# Tuning a helical minibinder against TsaE

The target is the gammaproteobacterial tRNA threonylcarbamoyladenosine biosynthesis protein TsaE: MHAEIHLKDEQATVAFGNTLAAALRANFKTPANKCVLITLEGDLGAGKTTLVRATLRALGVTGAIKSPTYTLLEPYSVPLNSAENKSECLKIAHLDLYRLQEPEELEYIGGRDLLQIYNLILVEWPDKAKGYLAKAHIKIQLNHRDKGRQLILQSTEFVNDPVLKMFKNS

The starting binder has 71 residues: MSEDEREERRAEELAEEFARLIREALEMMRYARRNGDKEAAEIFREILRYAIAIYVALMERVNELERRRRR

Computed backbone of the complex, before any changes:
Amino acid sequence: MHAEIHLKDEQATVAFGNTLAAALRANFKTPANKCVLITLEGDLGAGKTTLVRATLRALGVTGAIKSPTYTLLEPYSVPLNSAENKSECLKIAHLDLYRLQEPEELEYIGGRDLLQIYNLILVEWPDKAKGYLAKAHIKIQLNHRDKGRQLILQSTEFVNDPVLKMFKNS
Amino acid sequence: MSEDEREERRAEELAEEFARLIREALEMMRYARRNGDKEAAEIFREILRYAIAIYVALMERVNELERRRRR
């Protein structure tokens, strides 16, 4: 699946985050994969962190959303079903690899274990760990434009997802 | 302030200390590696791994206590 989307302003970035979260929640109710890996590419100020924050809020994160720039990883846990069984949680990791100096450093911080621990991993600056990061299920690239941002979405695992399929003919 | 709110605040404060330790251990590991000090590099790598694990555990506890407040 490949889609190009114009994001005219920050509110459009937030709206896309809501759409992405809806697709992810639908996937996790009947999960085909234990972990979904999403990578976000783009220059500083391209909207990557705004999109991550919006997605986390729409998934149900209510507390502080901390920047993982210095901690490298920020964990979150949200209920999948709020009705009666609160033991069902979606475990989420937000990584920011901007401060990595060498790709192999991802291994030193336990990067290979992340796919076994988390249901959703959101990675900013994935090229910093080139060769050490698993293949992403969703790749997002945010580019500056004269009026807002261009979002390029590529997915190999959610080709038939009904929510994400809405962007296929963009 | 409830007992859960007090514990949440203390866990957040402790997590901030481990966030600083993560940053420092990473820099010391890098310094040791640049200087060929394999023993020191391994020590700081182990410290880094434990600091990340403790930070994650603290933040998971903070998230649980925050969810309790919303009930």

The binder's two helices lie across a target site that includes a helical patch (Glu104, Glu105, Tyr108, Ile109), strand residues (Leu73 to Ser77, Lys91) and loop residues (Thr62, Lys66, Tyr70, Thr71, Arg99, Gln101). All structures and binding effects here are computed, not measured. Each mutant is made from, and compared with, the best design so far, called the reference.

## 1. Arg33, Arg49 and Arg67

What happens on changing Arg33 to Trp, Arg49 to Met and Arg67 to Lys? Arg33 pairs with the target's Glu104 and both hydrogen-bonds to and rests against its Tyr108. Arg49 also touches Tyr108, while Arg67 meets the target's Ser77 backbone and Pro79.

Predicted binding is much weaker. Trp33 retains only packing against Tyr108, Met49 shifts to the target's Ile109, and Lys67 holds Ser77 but leaves Pro79. Losing the Glu104 salt bridge may matter, though no substitution is isolated.

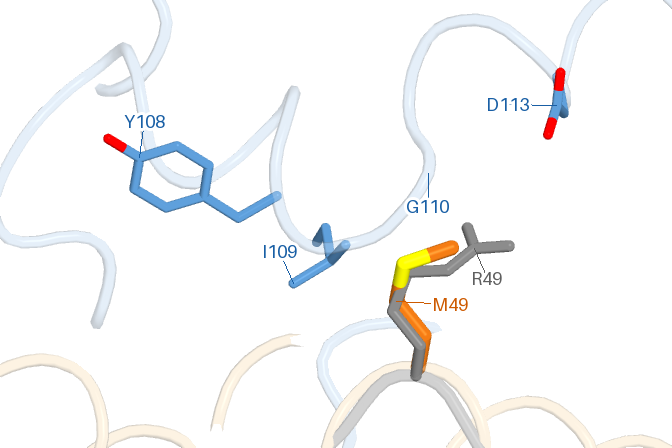
Arg49 to Met near the target's Tyr108, Ile109 and Asp113, with the old side chain gray, the new one orange and target residues blue. These views use one predicted model apiece and draw its polar contacts as dashes; the text counts only contacts that most of the models share.

## 2. Ile52

What follows from Ile52 to His, where a second-helix residue lies against the target's Ile109?

The modelled interaction gets stronger, and this mutant becomes the reference. His52 keeps the Ile109 contact and hydrogen-bonds to the target's Thr71 backbone. Its ring probably helps by combining packing with a polar bond that isoleucine's side chain cannot make.

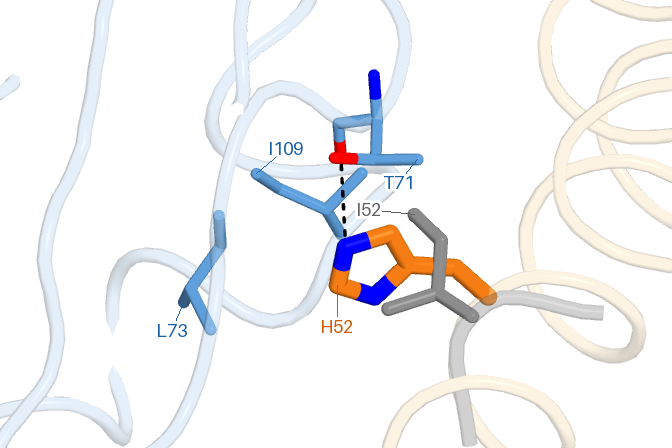
Ile52 to His beside the target's Thr71, Leu73 and Ile109.

## 3. Glu17, Met29 and Arg33

How do Glu17 to Arg, Met29 to Val and Arg33 to Lys fare together? Glu17 has no lasting target contact, Met29 touches the target's Glu105 and Tyr108, and Arg33 bonds to its Glu104 and Tyr108.

This mutant is a better predicted binder and takes over as the reference. Arg17 makes no stable contact, Val29 keeps Tyr108, and Lys33 preserves both bonds. The binder's Leu26 now reaches Tyr108, and His52 reaches the target's Leu73. Shorter side chains may let the helices settle more snugly, but the credit cannot be divided.

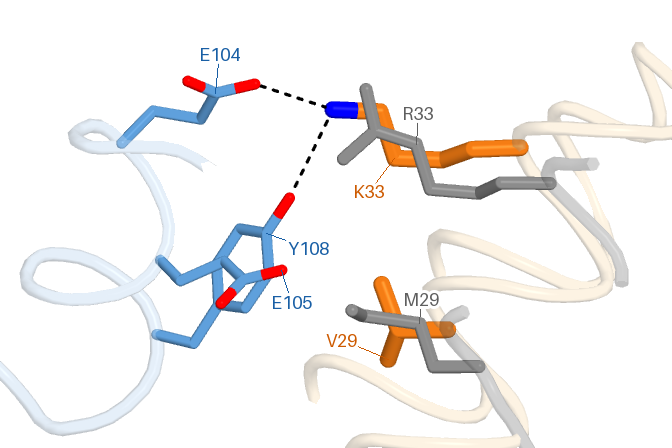
Arg33 to Lys and Met29 to Val near the target's Glu104, Glu105 and Tyr108.

## 4. Arg23

Arg23 leans on the target's Tyr70. What does Arg23 to Ala do?

The substitution is predicted to be tolerated, and the reference stays. Alanine no longer reaches the ring, suggesting that this contact contributes little.

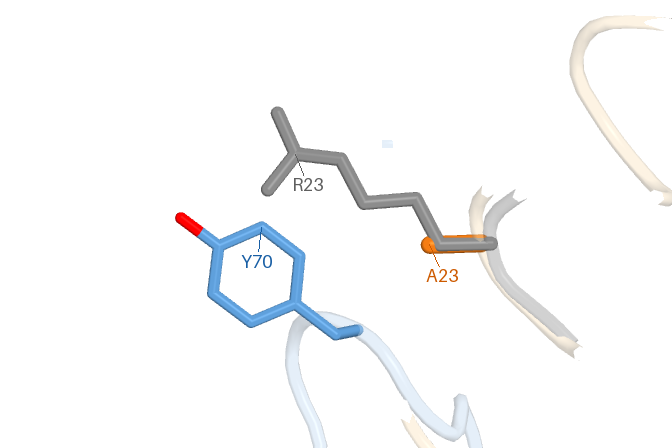
Arg23 to Ala beside the target's Tyr70.

## 5. Ala19, Arg23 and Tyr55

What comes of Ala19 to Met, Arg23 to Gln and Tyr55 to Phe? Ala19 grazes the target's Thr71 and Arg23 touches its Tyr70. Tyr55 sits against the target's Thr71 and Glu74, hydrogen-bonding to the latter.

The combination is predicted to be very damaging. Met19 packs against Thr71, Gln23 keeps Tyr70, and Phe55 keeps its packing but lacks the hydroxyl that bonds to Glu74. Since position 23 accepts alanine, the missing hydroxyl or the bulk of Met19 is the likelier cause.

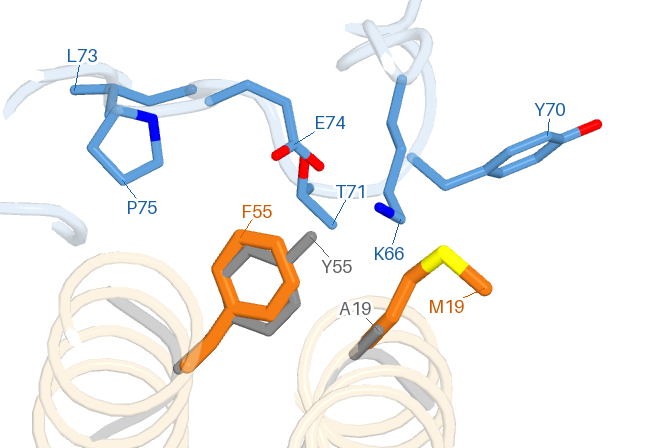
Tyr55 to Phe and Ala19 to Met near the target's Tyr70, Thr71 and Glu74.

## 6. Arg71

The binder's last residue has no persistent target contact. Does Arg71 to Gln matter?

Predicted binding is essentially unchanged, so the reference remains. Gln71 also stays clear of the target, which probably explains the indifference.

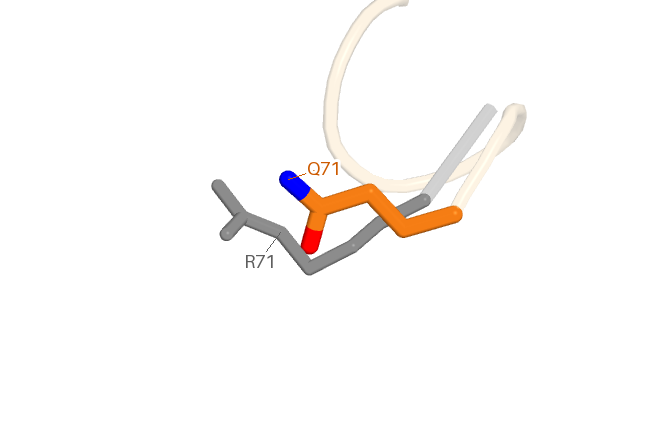
Arg71 to Gln, with no target residue close enough to draw.

## 7. Arg67

Arg67 hydrogen-bonds to the backbone of the target's Ser77. What is the effect of Arg67 to Ile?

It is predicted to be harmless, but is not carried forward. Ile67 lies against the target's Ser77 and Pro79, and the binder's Ile22 and Arg70 add contacts elsewhere. Nonpolar packing may compensate for the bond, or the bond may be worth little.

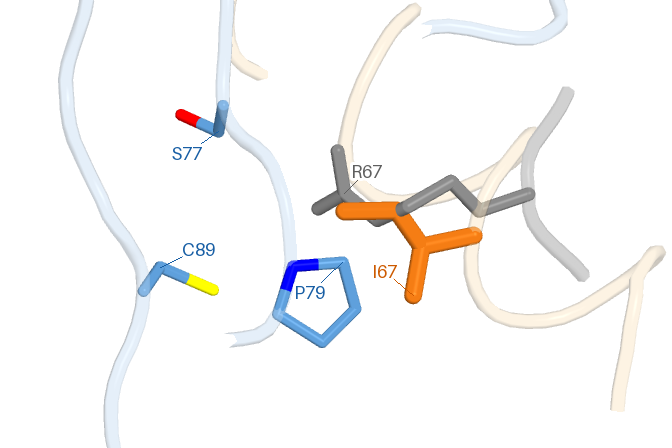
Arg67 to Ile near the target's Ser77, Pro79 and Cys89.

## 8. Arg30

Arg30 forms a salt bridge with the target's Glu105, bonds to its Arg99 backbone and touches its Gln101. How does Arg30 to Leu fare?

The modelled interaction gets weaker. Leu30 keeps only Gln101. The binder's Leu26 and Lys33 let go of the target's Tyr108, and His52 switches its backbone bond from the target's Thr71 to Ile109. Arginine's long, charged side chain apparently helps position this part of the interface.

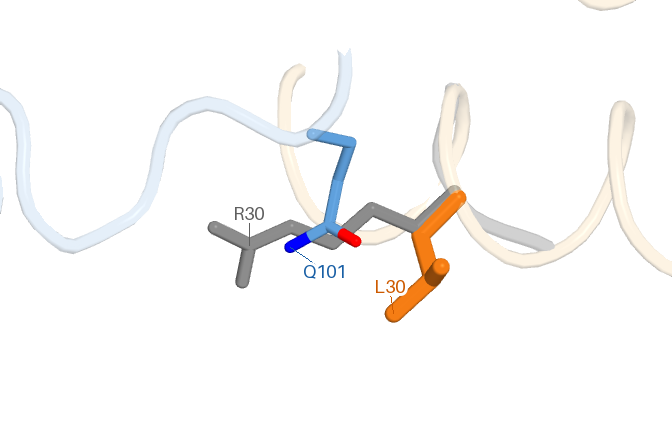
Arg30 to Leu beside the target's Gln101, with the old binder overlaid on the new pose.

## 9. Glu66

The binder's Glu66 packs against the target's Thr62 and Gly63 and hydrogen-bonds to both. What about Glu66 to Asn?

Predicted binding holds level, leaving the reference in place. Asn66 loses the packing but keeps both bonds, so a neutral polar group seems sufficient at this loop.

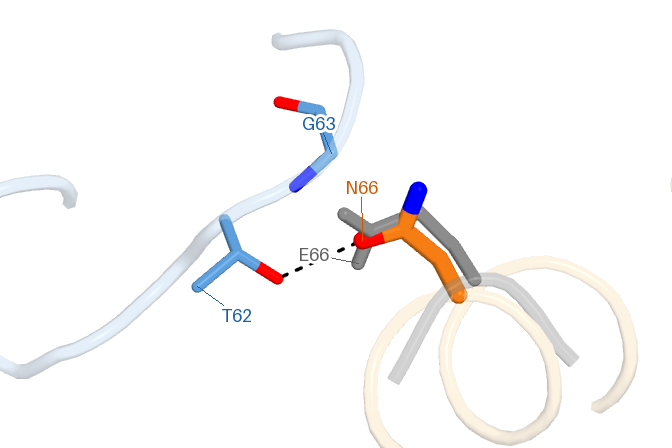
Glu66 to Asn beside the target's Thr62 and Gly63.

## 10. Leu48, Arg67 and Arg71

What results from Leu48 to Val, Arg67 to Ile and Arg71 to Gln? Leu48 touches the target's Tyr108, Arg67 bonds to its Ser77, and Arg71 has no steady partner.

The set is predicted to be tolerated and does not replace the reference. Val48 still reaches Tyr108, Ile67 only brushes Ser77 and Pro79, and Gln71 remains free. Lys33 loses its hydrogen bond to Tyr108, suggesting that this bond is dispensable.

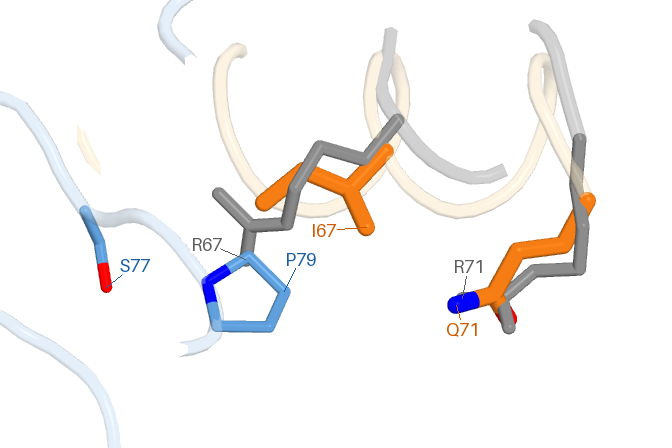
Arg67 to Ile and Arg71 to Gln, with the target's Ser77 and Pro79.

## 11. Glu8, Arg49 and Arg67

How do Glu8 to Ile, Arg49 to Gly and Arg67 to Ile combine? Glu8 has no regular target contact, Arg49 now pairs with the target's Asp113, and Arg67 bonds to its Ser77.

The modelled interaction is about as strong as before, and the reference stands. Ile8 stays out of contact, Gly49 only skims the target's Tyr108, and Ile67 packs against Ser77 and Pro79. The Asp113 salt bridge appears expendable, although new packing by the binder's Ile22 and Asn63 could mask a cost.

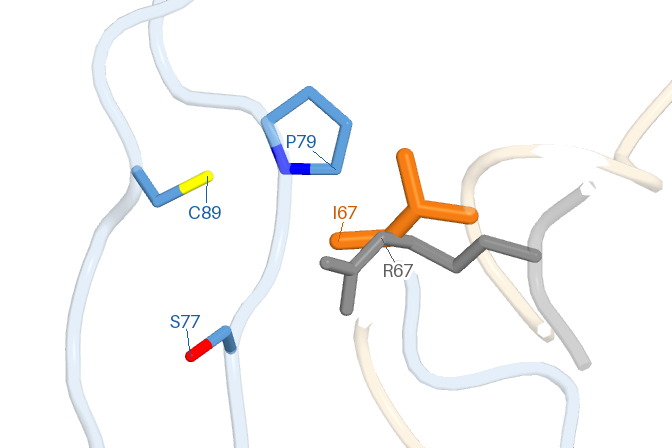
Arg67 to Ile near the target's Ser77, Pro79 and Cys89.

## 12. Ala19, Arg23 and Lys33

What do Ala19 to Glu, Arg23 to Leu and Lys33 to Glu bring? Ala19 lightly touches the target's Thr71, Arg23 rests on its Tyr70, and Lys33 bonds to its Glu104 and Tyr108.

This mutant is a poorer predicted binder. Glu19 touches Thr71 and pairs with the target's Lys66, which loses the binder's Glu12 and Met59. Leu23 keeps Tyr70. Glu33 bonds to Tyr108 but cannot pair with Glu104, and repulsion between these acids plausibly contributes.

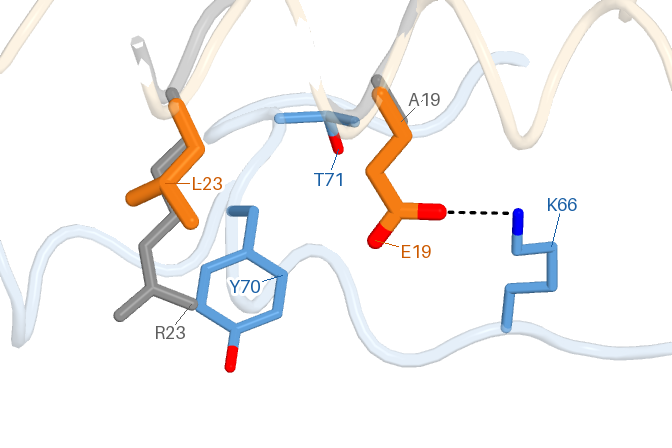
Ala19 to Glu and Arg23 to Leu near the target's Lys66, Tyr70 and Thr71.

## 13. Tyr55, Glu60 and Arg70

What is the effect of Tyr55 to Leu, Glu60 to Lys and Arg70 to Ile? Tyr55 engages the target's Thr71 and Glu74, Glu60 touches its Pro75 and pairs with its Lys91, and Arg70 lies against its Thr62.

The changes are predicted to be severely harmful. The mutant has no reliable modelled placement, so its contacts cannot be read. Removing the tyrosine and putting a positive charge near Lys91 are both possible causes.

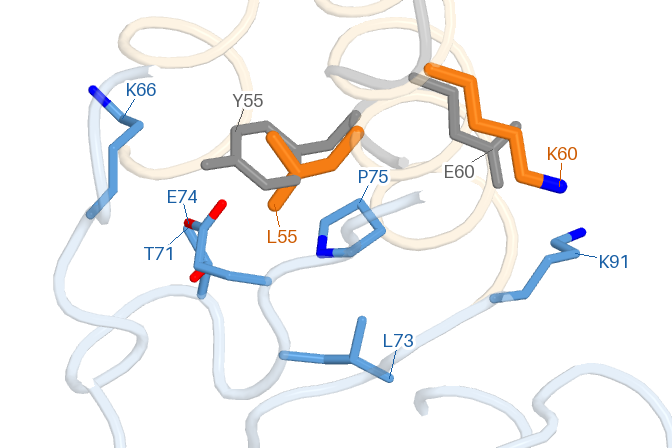
Tyr55 to Leu and Glu60 to Lys, overlaid on the reference pose, near the target's Thr71, Glu74, Pro75 and Lys91.

## 14. Val29, Arg45 and His52

How does the binder respond to Val29 to Trp, Arg45 to Asn and His52 to Asp? Val29 and Arg45 touch the target's Tyr108, while His52 bonds to its Thr71 backbone and packs against its Leu73 and Ile109.

Predicted binding is far weaker. Trp29 moves to the target's Gln101, Asn45 hardly reaches the target, and Asp52 trades histidine's contacts for a salt bridge with the target's Arg99. Lys33 loses both its bonds. The new ion pair seemingly cannot repay the disruption around Tyr108 and Ile109.

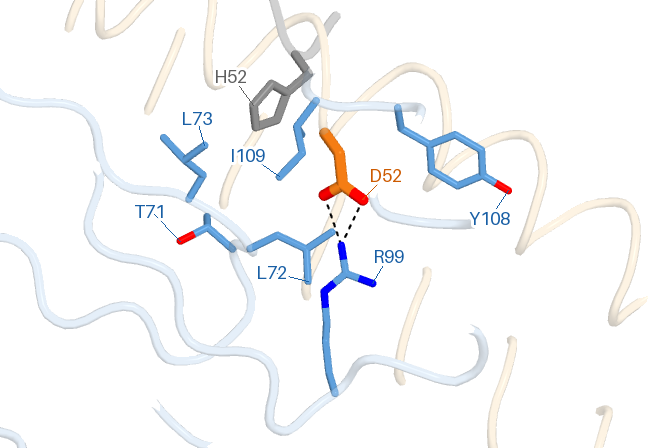
His52 to Asp near the target's Thr71, Leu73, Arg99 and Ile109.

## 15. Lys33, Arg45 and Tyr55

What happens with Lys33 to Gln, Arg45 to Leu and Tyr55 to Phe? Lys33 bonds to the target's Glu104 and Tyr108, Arg45 touches Tyr108, and Tyr55 engages the target's Thr71 and Glu74.

The modelled interaction weakens sharply. Gln33 and Leu45 still meet Tyr108, but the Glu104 salt bridge is gone, and Phe55 keeps only Thr71. Both lost polar links are also missing in earlier weakened mutants, which implicates them without separating their effects.

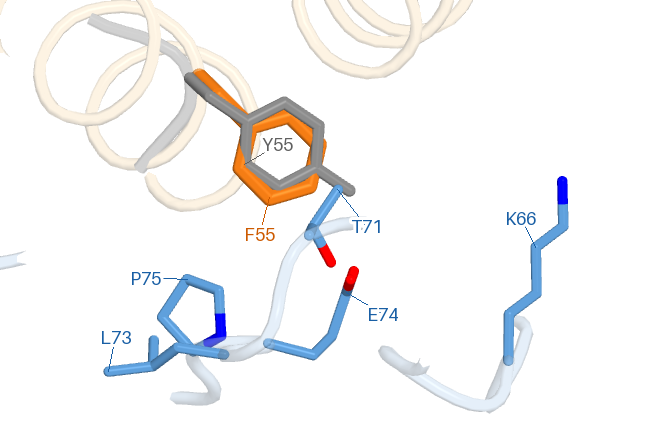
Tyr55 to Phe near the target's Thr71, Glu74 and Pro75.

## What TsaE wants from a binder

The best design is mutant 3, carrying Glu17 to Arg, Met29 to Val, Arg33 to Lys and Ile52 to His: MSEDEREERRAEELAERFARLIREALEMVRYAKRNGDKEAAEIFREILRYAHAIYVALMERVNELERRRRR

Its predicted binding is much stronger than the starting binder's, and its interface is modelled with confidence.

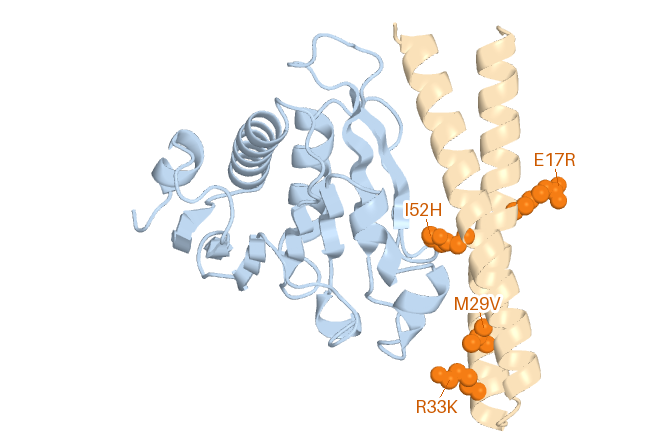
The final complex, with the target pale blue, the binder pale orange and side chains that differ from the start as orange spheres.

The predictions favor positive residues facing the target's acidic helix: Arg30 for Glu105, and lysine or arginine at 33 for Glu104. The binder's Leu26, Val29 and Leu48 supply modest nonpolar surfaces around the target's Tyr108. At 52, histidine is favored over isoleucine, reaching the target's Thr71 backbone while packing against its Leu73 and Ile109. These preferences are best supported at 30 and 52, where single substitutions test them.

Along the target's strands, the predictions favor keeping Tyr55 for Glu74 and probably Glu60 for Lys91, although both change only in combinations. Binder positions 23, 66, 67 and 71 accept the single substitutions tried, and 8, 48 and 49 also appear flexible.

The predictions argue against leucine at 30 and against combinations that remove the positive charge at 33, strip the hydroxyl from 55, reverse the charge at 60, or pair a bulky ring at 29 with an acid at 52.